A nanobody and a DUF503 domain-containing protein from Planctomycetota

The target is a DUF503 domain-containing protein from Planctomycetota, and the binder is a nanobody of 114 residues. Each chain is numbered sequentially from its first residue.

Target sequence: MVVGVLRIRLGVFEALSLKDKRRVVKSLKDRLAARHNISIAEVDDLDHRQAATLAMAMVANQARYVEGALSKIVDEVRATASASLLDYEIELL

Starting nanobody sequence: QVQLVETGGGLVQPGGSLRLSCTASGFTISRKTVTWYRQAPGKQRELVAVISGNGDRTNYTDSVRGRFTISRDNTKNMVYLQMNSLKPEDTAVYYCNVEGQRSWGQGTQVTVSS

Predicted complex (target, then binder):
Amino acid sequence: MVVGVLRIRLGVFEALSLKDKRRVVKSLKDRLAARHNISIAEVDDLDHRQAATLAMAMVANQARYVEGALSKIVDEVRATASASLLDYEIELL
Amino acid sequence: QVQLVETGGGLVQPGGSLRLSCTASGFTISRKTVTWYRQAPGKQRELVAVISGNGDRTNYTDSVRGRFTISRDNTKNMVYLQMNSLKPEDTAVYYCNVEGQRSWGQGTQVTVSS
């Protein structure tokens, strides 16, 4: 059994308000949850007008699968037009 | 632990210019996202600008857009922040951060005062 955790920090530079940032972040969060077998939440920067931190976790039998799946999510976030990927960290437990 | 060093800060009059530099010791920052932050006394550290690992994507917080330019020279392992048309509200300690790094450098002080 392998548990993988991905933590990402996002910049929403085009956000005009905290409400606007939260809308962008929620859209991304919901899309990732729909496309991947993960549990995901915003865990930091909740009141920041332009920044957000998402954490997500998955469980599987093989470390290679988990690492590959989380790396694919990082690549999807890098390609997102509505937010900038500022940082990420993958940890296997 | 990777060490990040910010340089180029100083005292400048409103309307002036400064160029900040971010270097990493013992570590290549090419192909890694680099973000400039700043922190004024009594305030939270805020985003200023970001540059992608290969430099093809940049972004800026609204208050600096059109005045600041982030750039990189991967052959020199350097990221720069060119700051033009400086205003008193830009007074802060400026920090760079590299994707995957959890520690902060000492920062470089920028003071804009007449």

The structures are computed models, and every effect on binding reported here comes from a calculated interface score, not from an experiment.

1. Trial 1 combined p.Thr33Lys + p.Asn59Arg + p.Gly100Asn. The variant is predicted to bind worse than the parent, which was retained. In CDR1, Thr33 had packed against the target's Leu86; Lys33 kept that contact, added Leu85 and hydrogen-bonded to the Leu85 backbone. In CDR2, Arg59 kept Asn59's packing on Phe13, replaced its hydrogen bond to Glu14 with a salt bridge, and gained hydrogen bonds to Ser84 and the Ala81 backbone. In CDR3, residue 100 kept its backbone hydrogen bond to Asp87. The richer contacts do not explain the loss, though a charged lysine beside leucines may carry a cost.

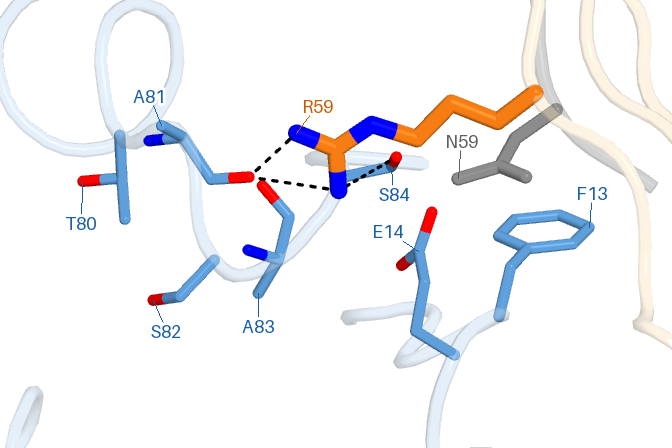
p.Asn59Arg beside the target's Phe13, Glu14, Ala81 and Ser84, with the old side chain in gray, the new one in orange and the target in blue. The close-ups each come from a single predicted structure, whose polar contacts are dashed; only those that persist from model to model count as bonds in the text.

2. Trial 2 brought together p.Glu99Val + p.Gly100Val + p.Arg102Gly, all in CDR3. The set is predicted to destabilize the complex severely, and the parent stood. Glu99 had formed a salt bridge with the target's Arg78 and packed on Tyr88, Gly100 had supplied a backbone hydrogen bond to Asp87, and Arg102 had lain at the edge of Glu89. The variant had no reliable modelled pose, so its own contacts cannot be read. Valine cannot replace glutamate's charge opposite Arg78, a probable but unisolated part of the loss.

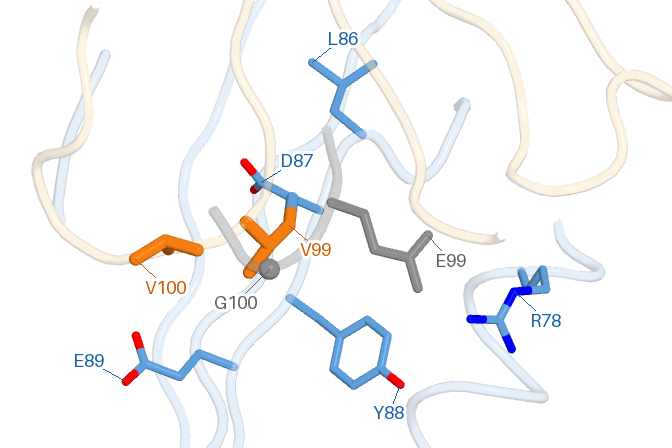
p.Glu99Val and p.Gly100Val near the target's Arg78, Asp87 and Tyr88.

3. Trial 3 joined p.Thr33Val + p.Asn54Ser + p.Gln101His. This variant outperforms the parent in silico and became the new parent. Val33 still packed on the target's Leu86. Residue 54, in CDR2, had no steady contact before or after, while position 101, in CDR3, lost only a marginal touch on Asp87. Valine is less polar than threonine and so may suit Leu86 better, but the three substitutions were not tested separately.

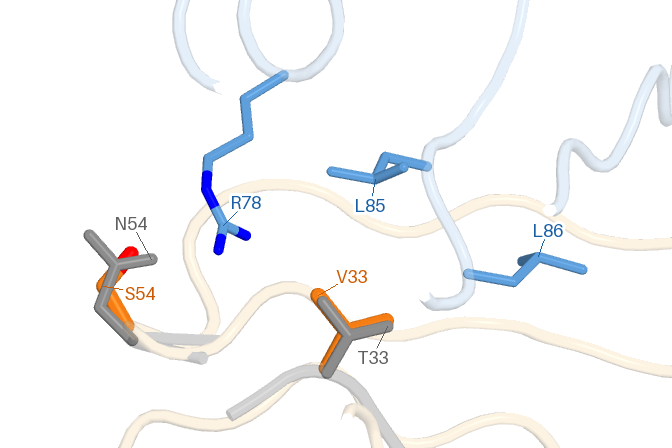
p.Thr33Val and p.Asn54Ser, with the target's Arg78, Leu85 and Leu86.

4. Trial 4 carried p.Arg57Tyr + p.Gly100Ala + p.Arg102Ile. It comes out far behind in the prediction, leaving the parent unchanged. The side chain of Arg57, in CDR2, had hydrogen-bonded to the backbone of the target's Arg78 and Thr80; Gly100 had bonded through its own backbone to Asp87; and Arg102 had only grazed Glu89. No trustworthy placement emerged for the variant. Isoleucine removes a positive charge from the neighborhood of Glu89, which may have contributed.

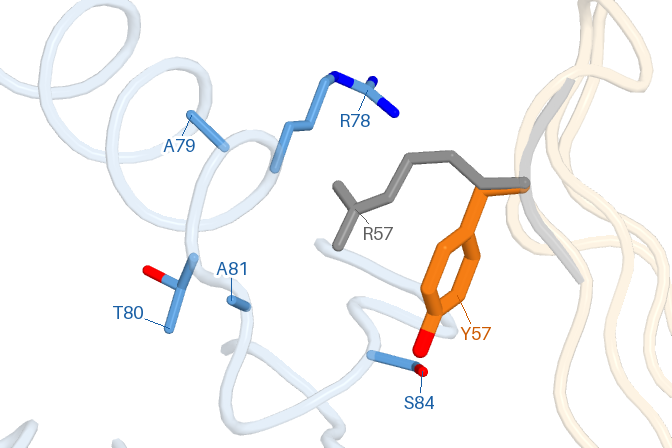
p.Arg57Tyr laid onto the parent's pose, near the target's Arg78, Thr80 and Ser84.

5. Trial 5 introduced p.Arg57Phe + p.Asn97Gly + p.Gly100Asp. The variant is predicted to bind much worse, and the parent was kept. Besides the Arg57 and Gly100 hydrogen bonds described above, the parent had one from Asn97, in CDR3, to the target's Arg9. Glycine has no side chain with which to make it. The model again gave no dependable pose. Asp100 would bring a negative charge close to the target's Asp87, a plausible source of repulsion, though the effects of the three changes cannot be separated.

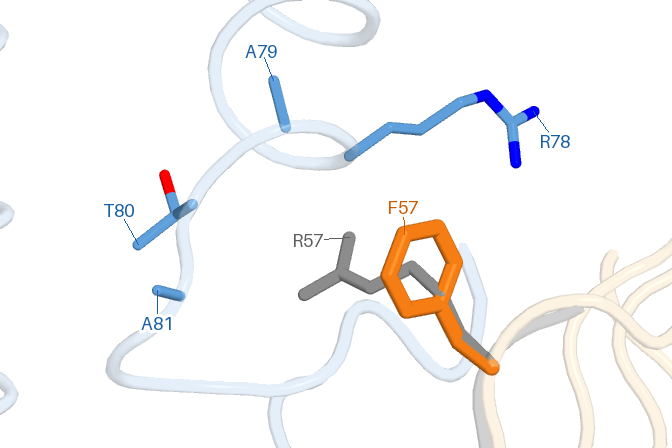
p.Arg57Phe laid onto the parent's pose, near the target's Arg78, Thr80 and Ala81.

6. Trial 6 assembled p.Thr35Met + p.Arg57Lys + p.Asn97Ser + p.Glu99Val. It underperforms the parent in silico by a wide margin and was not carried forward. Thr35, in CDR1, had made only slight contact with the target's Leu86, whereas Arg57 and Asn97 had formed hydrogen bonds and Glu99 a salt bridge with Arg78. The variant's position could not be modelled with confidence. As in trial 2, valine at 99 left Arg78 without its opposite charge, a likely but unproven contributor.

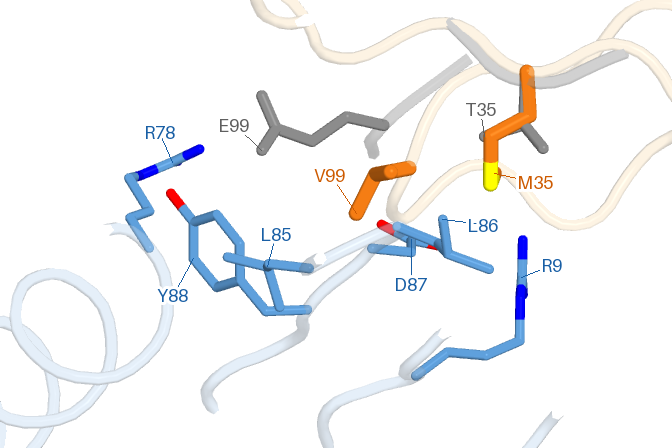
p.Thr35Met and p.Glu99Val laid onto the parent's pose, near the target's Arg78, Leu86 and Tyr88.

7. Trial 7 merged p.Arg57Trp + p.Asn59Lys + p.Asn97Gln + p.Gly100His. It is predicted to stabilize the complex and became the parent. Trp57 exchanged Arg57's hydrogen bonds for packing on the target's Ser84, and Gln97 merely brushed Arg9. Lys59 stayed on Phe13 and formed a salt bridge with Glu14. His100 retained the backbone hydrogen bond to Asp87, while its side chain packed on Tyr88 and bonded to that residue's backbone. Elsewhere, Thr35 now packed on Leu86. The added charge pairing and aromatic contact may explain the gain, without showing which mattered more.

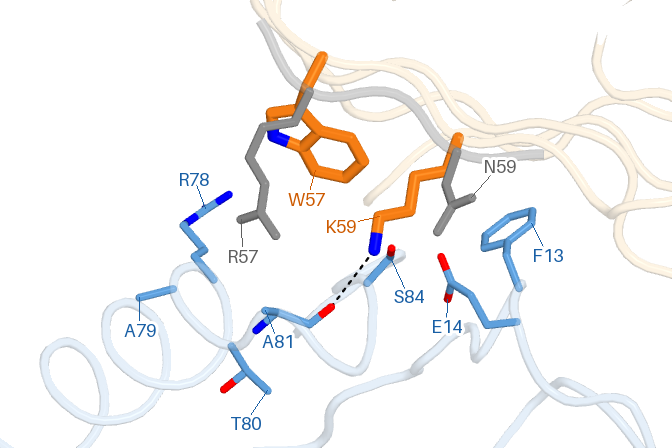
p.Arg57Trp and p.Asn59Lys around the target's Phe13, Glu14, Arg78 and Ser84.

8. Trial 8 grouped p.Val33Ile + p.Thr35Ile + p.Val50Pro + p.Arg102Tyr. The combination is predicted to destabilize the complex strongly, so the parent remained. Val33 and Thr35 had packed on the target's Leu86, and Val50, in CDR2, on Phe13 and Leu86. Arg102 had sat near the like-charged Arg9, so losing its charge might have been expected to help. With no reliable pose for the variant, the contacts do not explain the result.

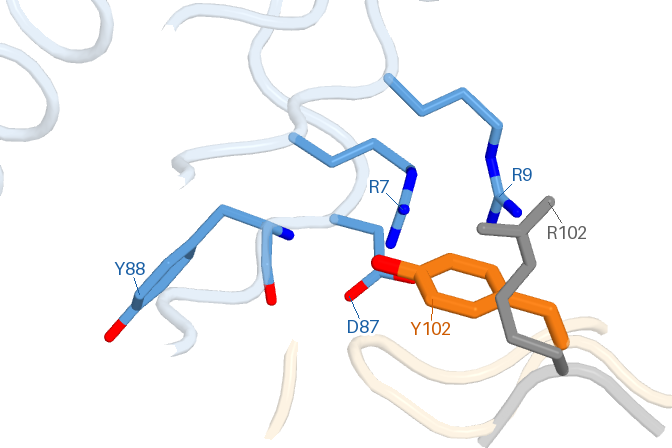
p.Arg102Tyr laid onto the parent's pose, near the target's Arg9, Asp87 and Tyr88.

9. Trial 9 made three CDR2 changes, p.Ser52Thr + p.Trp57Arg + p.Lys59Asn. It is predicted to bind about as well as the parent, which was kept. Residue 52 had no steady contact in either version. Arg57 gave up packing on the target's Ser84 and regained a hydrogen bond to the Arg78 backbone; Asn59 stayed on Phe13 but exchanged the salt bridge with Glu14 for a hydrogen bond. These polar gains and losses may roughly offset one another.

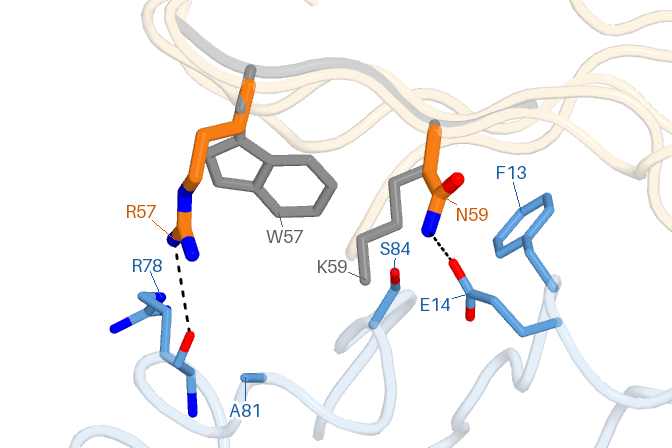
p.Trp57Arg and p.Lys59Asn near the target's Phe13, Glu14, Arg78 and Ser84.

10. Trial 10 paired the same two reversions with a CDR1 change: p.Val33Ser + p.Trp57Arg + p.Lys59Asn. This version comes out far behind the parent in the prediction and was dropped. Ser33 replaced packing on the target's Leu86 with a hydrogen bond to the Leu85 backbone. Arg57 found no steady partner, and Asn59 kept only Phe13. Framework contacts from Gln44 and Arg45 to His48 also vanished. Since trial 9 tolerated the shared pair, small, polar serine at 33 is the likelier culprit.

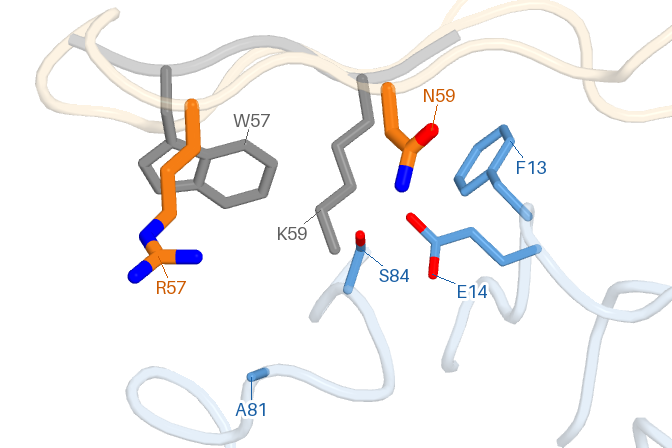
p.Trp57Arg and p.Lys59Asn near the target's Phe13, Glu14 and Ser84.

11. Trial 11 united p.Arg31Ser + p.Trp57Arg + p.His100Arg. The variant is predicted to bind better than the parent and replaced it. Residue 31, in CDR1, had no steady contact either way, and Arg57 just reached the target's Arg78. Arg100 preserved the backbone hydrogen bond to Asp87 and the packing on Tyr88, and its side chain hydrogen-bonded to Tyr88. In the framework, Leu47 gained packing on Leu86 but lost a backbone hydrogen bond to Gln50. A positive charge near acidic Asp87 may favor Arg100, although it was not tested alone.

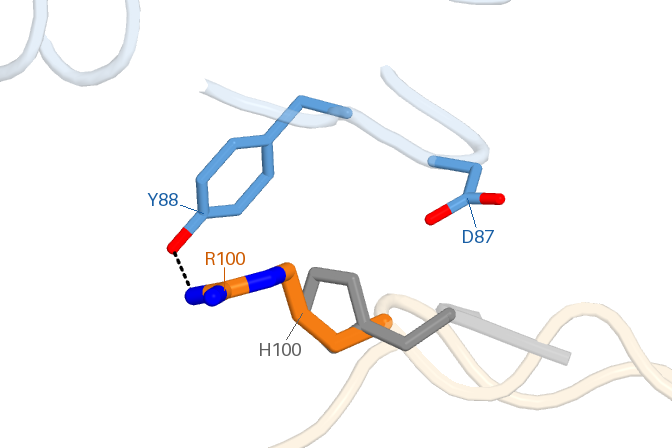
p.His100Arg against the target's Asp87 and Tyr88.

12. Trial 12 linked p.Val33Gly + p.Glu99Ile + p.Arg100Thr. It is predicted to bind far worse, and the parent was retained. Lost from the parent were Val33's packing on the target's Leu86, Glu99's salt bridge with Arg78 and Arg100's side-chain contacts with Tyr88. The variant settled into no convincing pose. Isoleucine cannot pair with Arg78's charge, and glycine offers Leu86 no side chain; either could have contributed.

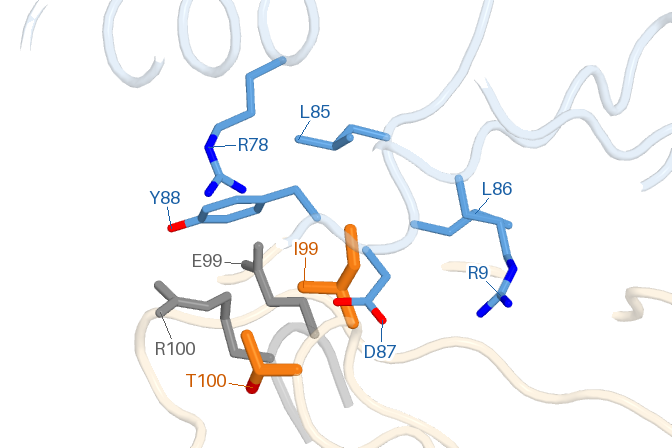
p.Glu99Ile and p.Arg100Thr laid onto the parent's pose, near the target's Arg78, Asp87 and Tyr88.

13. Trial 13 incorporated p.Lys59Pro + p.Arg100Leu + p.Arg102Gly. The prediction puts it well behind the parent, which stayed in place. Lys59 had formed a salt bridge with the target's Glu14, Arg102 now had one with Glu89, and Arg100 lay against Asp87 and Tyr88. The variant's pose was too uncertain to interpret. Removing three positive charges from an interface with several acidic target residues is a reasonable explanation, but not one that ranks the three.

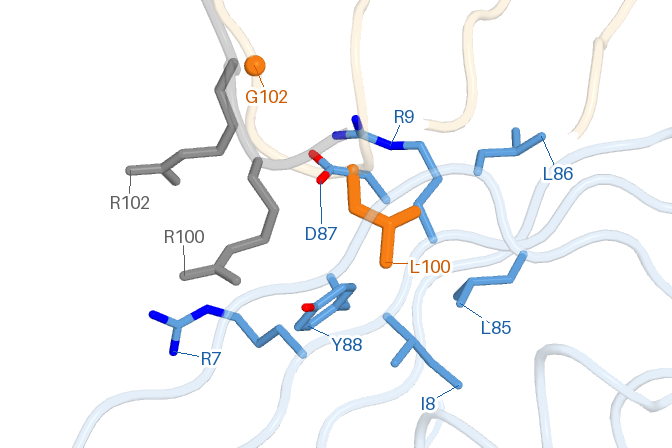
p.Arg100Leu and p.Arg102Gly laid onto the parent's pose, near the target's Arg9, Asp87 and Tyr88.

14. Trial 14 placed tyrosine at three positions: p.Val50Tyr + p.Glu99Tyr + p.Arg102Tyr. The complex is predicted to be greatly destabilized, and the parent was kept. Tyr50 added the target's Ser84 to the Phe13 and Leu86 contacts. Tyr99 hydrogen-bonded to Arg78 and packed on Asp87 and Tyr88; Tyr102 packed on Asp87 and Glu89 and bonded to the Tyr88 backbone. Yet Val33 and Thr35 lost Leu86, and two salt bridges disappeared. Neutral tyrosines may not have repaid those charge pairs.

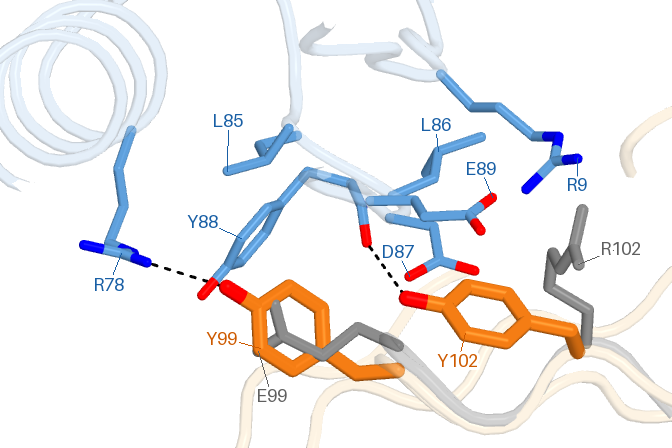
p.Glu99Tyr and p.Arg102Tyr near the target's Arg78, Asp87, Tyr88 and Glu89.

15. Trial 15 contained p.Val33Phe + p.Glu99Ala + p.Arg100Trp. It underperforms the parent in silico by a large margin and was set aside. The pose shifted. Phe33 touched the target's Leu86, Asp87 and Tyr88, and Trp100 spread over seven residues, from Arg7 to Glu89. Ala99 packed on Asp87 but lost the salt bridge with Arg78, while Asp62, in the framework, came near like-charged Glu14. Broader aromatic contact apparently did not offset the lost charge pairing.

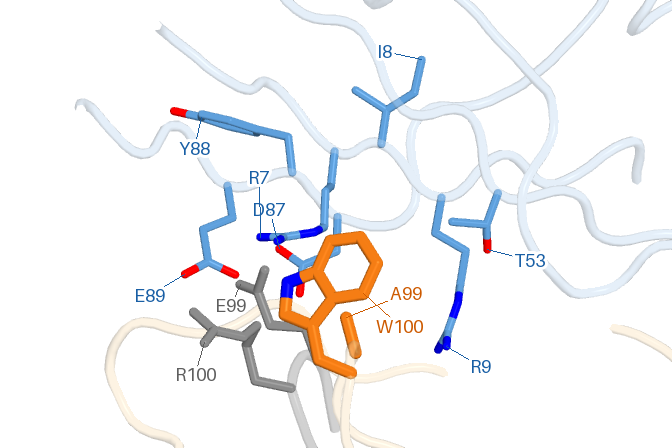
p.Glu99Ala and p.Arg100Trp, with the old binder laid onto the new pose, near the target's Arg9, Asp87 and Tyr88.

16. Trial 16 included p.Val33Phe + p.Lys59Leu + p.Arg100Tyr. It is predicted to bind far worse than the parent, which again stood. The pose moved here too. Phe33 packed on the target's Phe13, Ser84 and Leu86; Leu59 kept Phe13 but lost the salt bridge with Glu14; and Tyr100 retained Asp87 and Tyr88 while hydrogen-bonding to Arg78. Thr35 lost Leu86, and Arg65 approached like-charged Arg49. Phenylalanine's bulk at 33, common to both shifted poses, may be hard to accommodate.

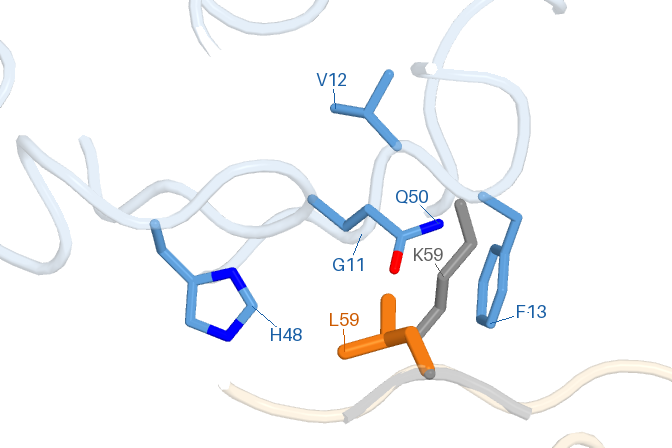
p.Lys59Leu, with the old binder laid onto the new pose, near the target's Phe13, His48 and Gln50.

The parent from trial 11 therefore finished as the best design, predicted to bind far better than the starting nanobody. It differs from the start by p.Arg31Ser + p.Thr33Val + p.Asn54Ser + p.Asn59Lys + p.Asn97Gln + p.Gly100Arg + p.Gln101His.

Final nanobody sequence: QVQLVETGGGLVQPGGSLRLSCTASGFTISSKVVTWYRQAPGKQRELVAVISGSGDRTKYTDSVRGRFTISRDNTKNMVYLQMNSLKPEDTAVYYCQVERHRSWGQGTQVTVSS

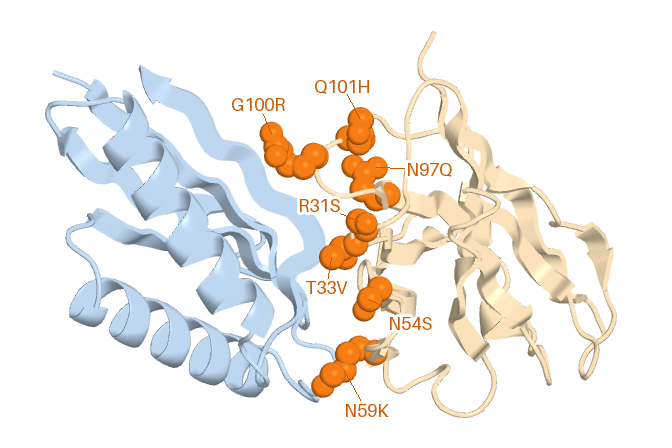
The whole final complex, with the target in pale blue, the binder in pale orange and the side chains that differ from the start as orange spheres.

What this target wants from a binder, according to the predictions, is a compact hydrophobic center flanked by matched charges. Binder residues Val33, Leu47 and Val50 cover the target's Phe13 and Leu86. At 33, a modest hydrophobic side chain is favored; lysine, serine, glycine, isoleucine and phenylalanine all appeared in losing sets, with the case against serine the clearest. Val50 is best kept, since proline and tyrosine occurred only in losing sets.

Around that center, the predictions favor acidic Glu99 opposite Arg78 and basic Arg102 near Glu89. Every set that replaced either one fell far behind, though always alongside other changes. Position 100 is favored as arginine, which joins a backbone hydrogen bond to Asp87 with side-chain contacts to Tyr88. Lysine at 59 can pair with Glu14, but asparagine appears nearly as good. Position 57 accepts arginine or tryptophan. Asp62, never varied, pairs with Arg49 and is sensibly left alone.

The main things to avoid are giving up charge partners for neutral side chains, placing bulk or strong polarity at 33, and assuming that more contacts mean stronger predicted binding.